Nanobody design against a DUF4268 domain-containing protein from Bacillota

Target sequence, possibly one domain of the protein: MFFRKKADEEMLKFFWAWFEQNEEWIIATSKTDRMAVVNAVDEKLSPAFACYHVEIEFQLGYNDGHGEFFFFDLNKRALRKDAEKLASLMPAKLQQNWTFIIEH

Starting binder, a 122-residue nanobody: QVQLAESGGGLVQAGGSLRLSCAASGRTSDFYRMGWFRQAPGKERDFVAGIRVINGTTYYADSVKGRFTITRDNYKNTLYLQMDSLKPEDTAVYYCKGSVDSGGDIFQAMVWGQGTLVTVSS

Predicted structure:
């Protein structure tokens, strides 16, 4: 019996903790160097998905005091399940100012 | 704006090699990721290989690992895919993809080329 490939849950939790800890930097830097924000998010999130051996795809936005985080499941069922796990681990405080959206 | 154009596709026999090129034009200094995807008739577009611009880290789909090599020439703003030991199942339209600063509400935009056909005969 094979275990299904799945994202590393502890790394998903670490990602959200990092995001919450660094939210001020994320918001401020998005105004002057938003690719630095994209690269930082990629660096912290991608290791959790290393078992897939593919690049994860996401997009970010921050407009009028509200953030959007789009995660693309790439039409892969296992990746969508892990994206749903990532969403479920999002801190409630972050949800006040950030919307997490799973896209195909 | 940024445009991507693939070239180097064609017909090759199994076991052969091809090198695909993807020329970037326009605002090319803003790429943070580039990659190759492929789509066989009647199938979904699949990831093949990718590279992170900031540090050169490469990623490969399991089906091509060890046979394909992605590289980027920063001076010419050109992405390459060296495809060795080609198999009939590698037959597909190959697409170049780049991720750039959109300048808009969403930070990133994805840019796709028009594709180049690779046919591997048995």

The site spans a helical face of the target, including Arg34, Val38 and Asp42, a strand from Glu57 to Asn63, and the His53 to Glu55 loop. The binder's CDR3 lies along the strand, CDR1 and CDR2 reach the helical face, and the framework meets the loop. Numbering is sequential along each chain and follows no antibody scheme. All structures and binding effects here are computed, and none is measured.

Round 1. The p.Arg33Lys + p.Ile51Leu + p.Phe107Ile variant looks, in prediction, like a worse binder than the starting design, which stays the running best. No reliable pose emerges. Beforehand, binder Phe107 nestles between the target's helix and strand, Arg33 pairs with target Asp42, and Ile51 only grazes target Glu55. Isoleucine may fill the ring's space poorly, but the three effects cannot be separated.

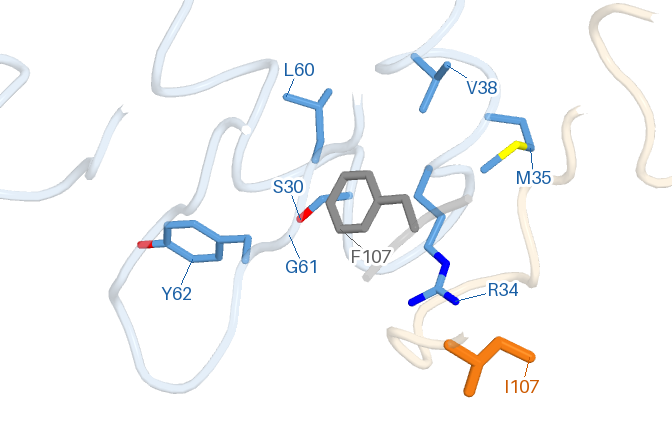
The p.Phe107Ile replacement, overlaid on the earlier pose, with the old side chain gray, the new one orange and target residues, including Arg34, Val38 and Tyr62, blue. In every panel, a dashed line is a polar contact in that particular model; the text follows the consensus of the predictions, so the two can differ.

Round 2. With p.Ile106Arg, this binder is predicted to grip the target better, and becomes the running best. In CDR3, Ile106 rests against target Gln59 and Phe70. Arginine keeps that packing while adding a hydrogen bond to Gln59 and a salt bridge to target Glu103. A long stem ending in a positive charge probably suits this acid-bordered surface.

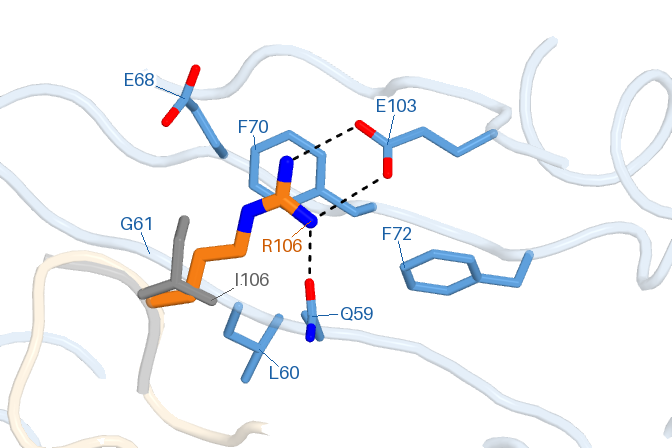
The p.Ile106Arg replacement beside target Gln59, Phe70 and Glu103.

Round 3. It seems that p.Gly104Tyr, placed in the running best, is very unfavorable to predicted binding, and it is dropped. The backbone of CDR3 Gly104 hydrogen-bonds to target Arg34, whereas the variant cannot be placed with confidence. The loop may need glycine's flexibility or small size here.

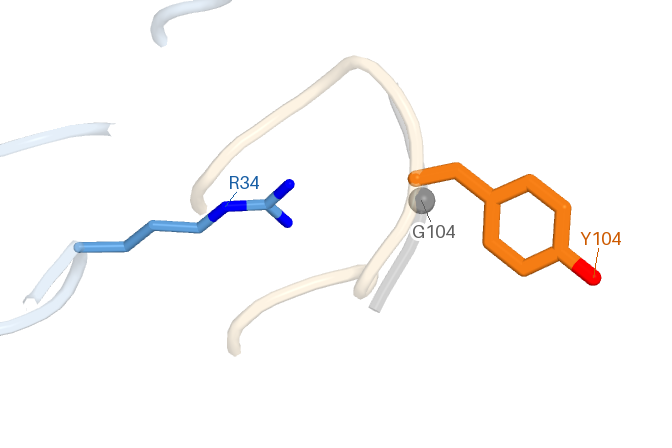
The p.Gly104Tyr replacement beside target Arg34.

Round 4. Computed for p.Arg106Phe: weaker binding to the target, so Arg106 stays. The ring still lies against target Gln59 and Phe70, and its backbone bonds to target Arg34. However, the Gln59 hydrogen bond and Glu103 salt bridge disappear, as does binder Asp105's packing against target Asn63. Packing alone apparently cannot replace arginine's polar contacts.

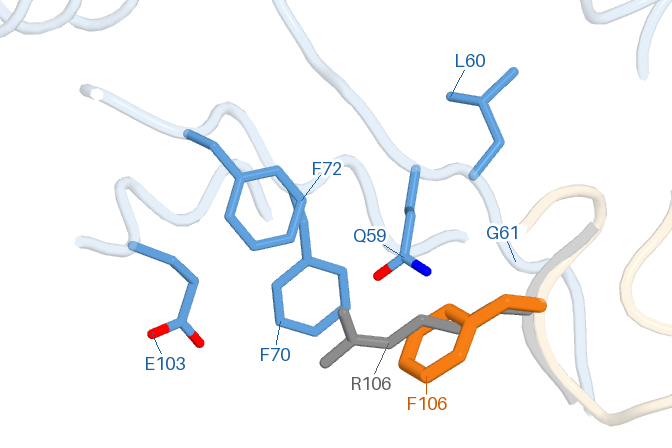
The p.Arg106Phe replacement with target Gln59, Phe70 and Glu103.

Round 5. The p.Arg106Asn variant is modelled as a far worse binder than the running best and is discarded. It has no dependable pose to inspect. Asparagine is neutral and probably too short both to cover target Phe70 and to reach Glu103, as arginine does.

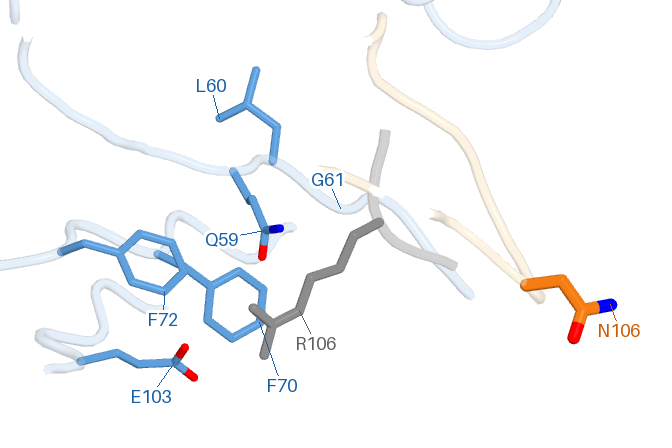
The p.Arg106Asn replacement, overlaid on the earlier pose, near target Gln59, Phe70 and Glu103.

Round 6. With p.Gln108Tyr, this binder is expected to grip the target worse, so Gln108 remains. This CDR3 glutamine hydrogen-bonds to the backbone of target Phe58 and Leu60. Tyrosine adds packing against target Met35 and Phe58 but gives up the Leu60 bond. An amide, with separate donor and acceptor groups, likely matches the exposed strand backbone better.

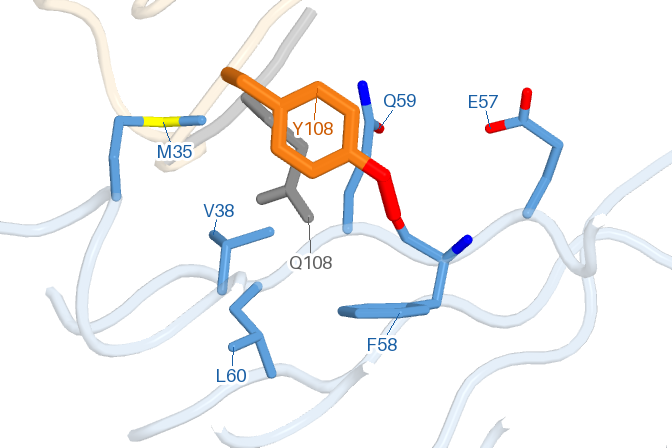
The p.Gln108Tyr replacement among target Met35, Val38, Phe58, Gln59 and Leu60.

Round 7. It seems that p.Asp101Arg + p.Gly103Val is very unfavorable to modelled binding, and neither is kept. In the running best's CDR3, Asp101 forms a salt bridge with target Arg34, which Gly103 just brushes. The variant has no trustworthy pose. Charge repulsion, a loop strained by valine, or both could be responsible.

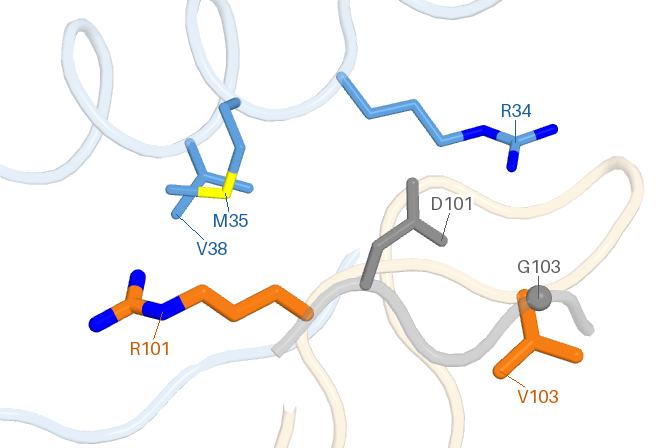
The p.Asp101Arg + p.Gly103Val replacements near target Arg34, Met35 and Val38.

Round 8. Computed for p.Asp30Ser + p.Ile54Tyr + p.Tyr59Leu: tighter binding to the target, and all three carry forward. In CDR2, Tyr54 retains isoleucine's contact with target Asn39 and adds packing and a hydrogen bond to Asp42. Leu59 settles against target Val54 and Glu55, where tyrosine had no steady contact. CDR1 position 30 remains marginal, while binder Ser102 gains a bond to target Arg34. The CDR2 pair is the likelier source of the gain, though neither is isolated.

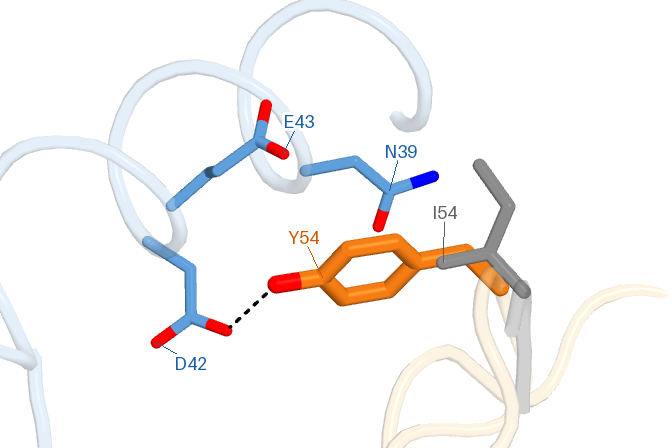
The p.Ile54Tyr replacement beside target Asn39, Asp42 and Glu43.

Round 9. The p.Arg33Ser + p.Arg106Leu + p.Gln108Gly variant looks, in prediction, like a far worse binder than the running best and is set aside. CDR1 position 33 loses salt bridges to target Asp42, Glu55 and Glu57. Leu106 still touches target Phe70 but cannot pair with Glu103, and Gly108 loses glutamine's bonds to the target strand. A few contacts gained elsewhere evidently fail to compensate, but this round cannot show which loss matters most.

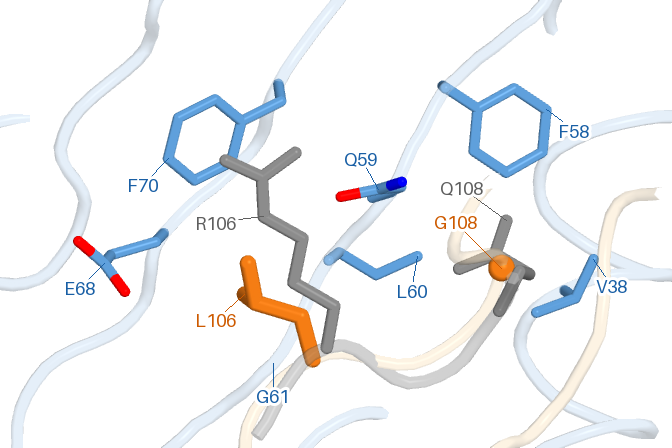
The p.Arg106Leu + p.Gln108Gly replacements with target Val38, Phe58, Gln59, Leu60 and Phe70.

Round 10. With p.Arg52Asp + p.Gly103Leu + p.Phe107Ile, this binder is predicted to grip the target far worse and is dropped. No convincing pose is found. CDR2 Arg52 pairs with target Asp42 and bonds to Ser46, so aspartate there could be repelled. Crowding at binder position 103 and removal of the Phe107 ring may also contribute.

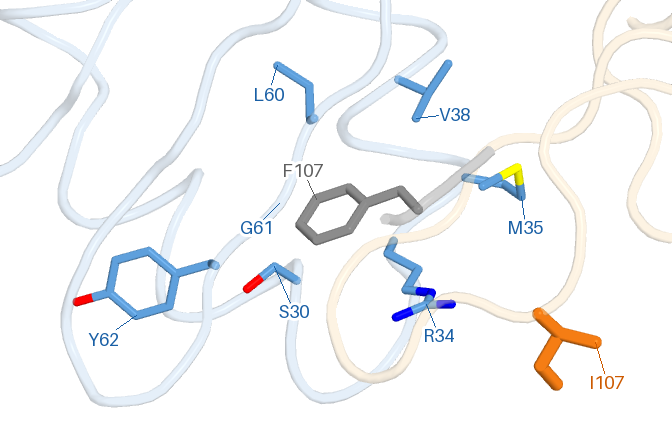
The p.Phe107Ile replacement, overlaid on the earlier pose, among target Arg34, Val38, Leu60 and Tyr62.

Round 11. It seems that p.Tyr32Phe + p.Tyr54Ser + p.Leu59Tyr is very unfavorable to computed binding, so the running best stands. In CDR1, Phe32 preserves the packing against target Val38 and Asp42. Ser54 loses target Asp42 and scarcely reaches Asn39, while Tyr59 has no lasting contact. Binder Arg33, Arg52 and Ser102 also shed polar contacts. The pattern points toward the CDR2 replacements without proving their role.

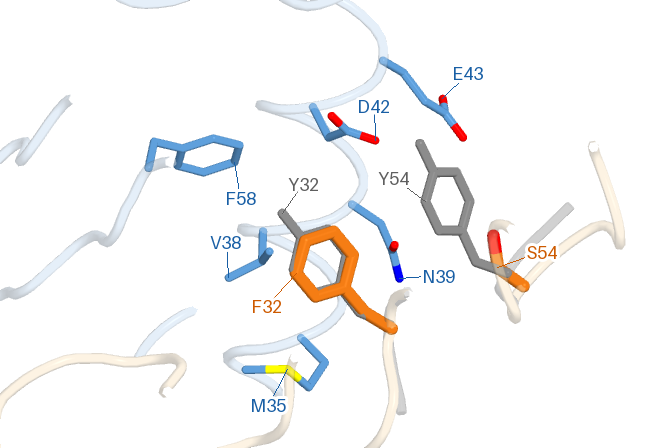
The p.Tyr32Phe + p.Tyr54Ser replacements near target Val38, Asn39 and Asp42.

Round 12. Computed for p.Arg106Thr: weaker binding to the target, so arginine is retained. Threonine keeps only the backbone bond to target Arg34, losing Gln59, Phe70 and Glu103. It is presumably too short for this surface, and gains elsewhere, including a salt bridge from binder Asp46 to target Lys76, appear insufficient.

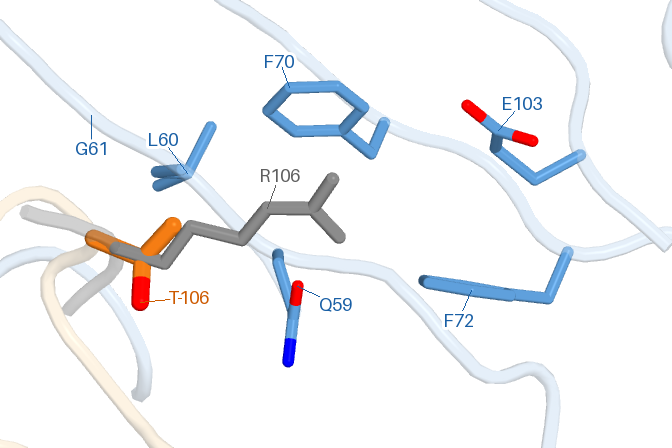
The p.Arg106Thr replacement beside target Gln59, Phe70 and Glu103.

Round 13. The p.Arg33Ser + p.Val53Leu variant is modelled as a better binder than the running best and takes its place. Ser33 gives up arginine's salt bridges and hardly meets target Glu55, while CDR2 position 53 has no steady contact before or after. Binder Tyr32, Asp46 and Met110 gain contacts with target Met35, Lys76 and Phe72, respectively, as others fade. The contacts do not readily explain the gain. It does suggest that the setback in round 9, which shares Ser33, owes more to the CDR3 replacements.

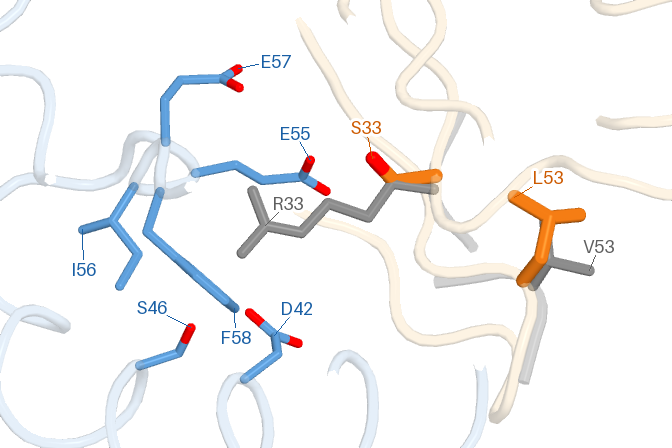
The p.Arg33Ser + p.Val53Leu replacements with target Asp42, Ser46, Glu55 and Glu57.

Round 14. With p.Arg106Tyr + p.Met110Leu, this binder is expected to grip the target worse, and neither is adopted. Tyr106 covers target Gln59, Gly61 and Phe70 and bonds to Glu68, but lacks the Glu103 salt bridge. CDR3 position 110 shifts from target Phe72 to Glu57, which loses its salt bridge with binder Lys97. Either lost charge pair could matter.

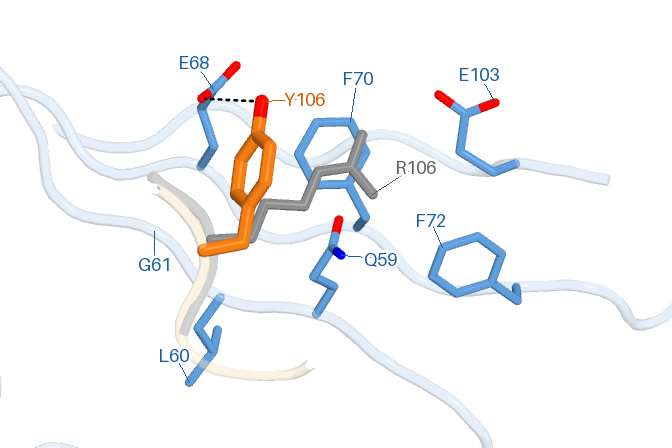
The p.Arg106Tyr replacement among target Gln59, Glu68, Phe70 and Glu103.

Round 15. It seems that p.Ser29His, placed in the running best, is inconsequential for predicted binding, so Ser29 stays. Both side chains merely skim target Met35, suggesting that this CDR1 position is too peripheral for the exchange to matter.

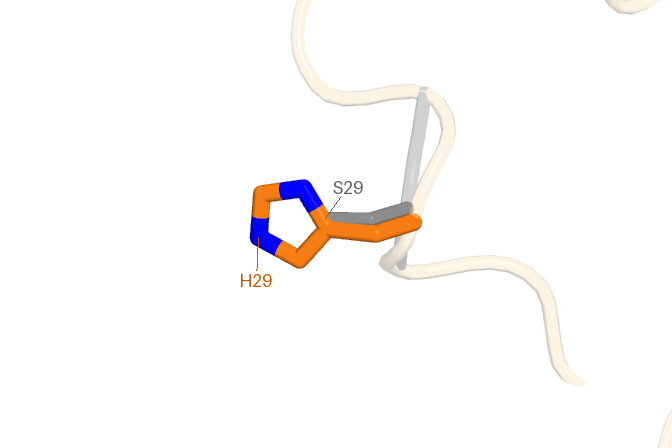
The p.Ser29His replacement, with no target residue close enough to draw.

Round 16. Computed for p.Tyr54Ile + p.Leu59Tyr: weaker binding to the target, so both reversions are dropped. Ile54 keeps target Asn39 but loses the packing and hydrogen bond with Asp42. Here Tyr59 touches target His53, Val54 and Glu55 as leucine does, although binder Phe47 and Asp62 lose packing on that loop. This supports the value of Tyr54 and Leu59 together without separating them.

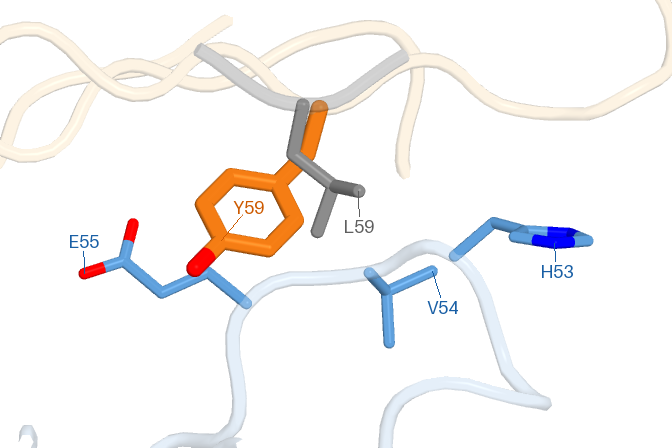
The p.Leu59Tyr replacement beside target His53, Val54 and Glu55.

The overall best is the round 13 design, predicted to bind far better than the start, with a confidently modelled interface. It carries p.Asp30Ser + p.Arg33Ser + p.Val53Leu + p.Ile54Tyr + p.Tyr59Leu + p.Ile106Arg.

Final sequence: QVQLAESGGGLVQAGGSLRLSCAASGRTSSFYSMGWFRQAPGKERDFVAGIRLYNGTTLYADSVKGRFTITRDNYKNTLYLQMDSLKPEDTAVYYCKGSVDSGGDRFQAMVWGQGTLVTVSS

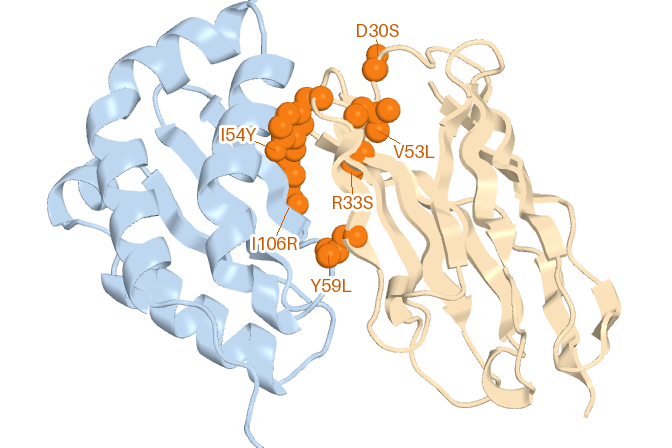
The whole final complex, with the target pale blue, the binder pale orange and side chains that differ from the start as orange spheres.

Against this target, the predictions favor a CDR3 fitted closely to the strand. The clearest preference is at binder position 106, where a long, positive arginine covers target Gln59 and Phe70 and reaches Glu103. Single replacements also support glutamine at 108, whose amide bonds to the target backbone, and glycine at 104. Aromatic Phe107 fills the space between helix and strand, although it is only replaced in combination.

In CDR2, also on evidence from combined replacements, the predictions favor positive Arg52 and hydrogen-bonding Tyr54 facing target Asp42, with aliphatic Leu59 against the target loop. Some salt bridges appear dispensable, since the best design does without binder Arg33. The predictions disfavor short or uncharged residues at binder position 106 and tyrosine at 104 or 108. Less certainly, they also disfavor bulk at 103, isoleucine at 107, and like charges opposite target Arg34 or Asp42.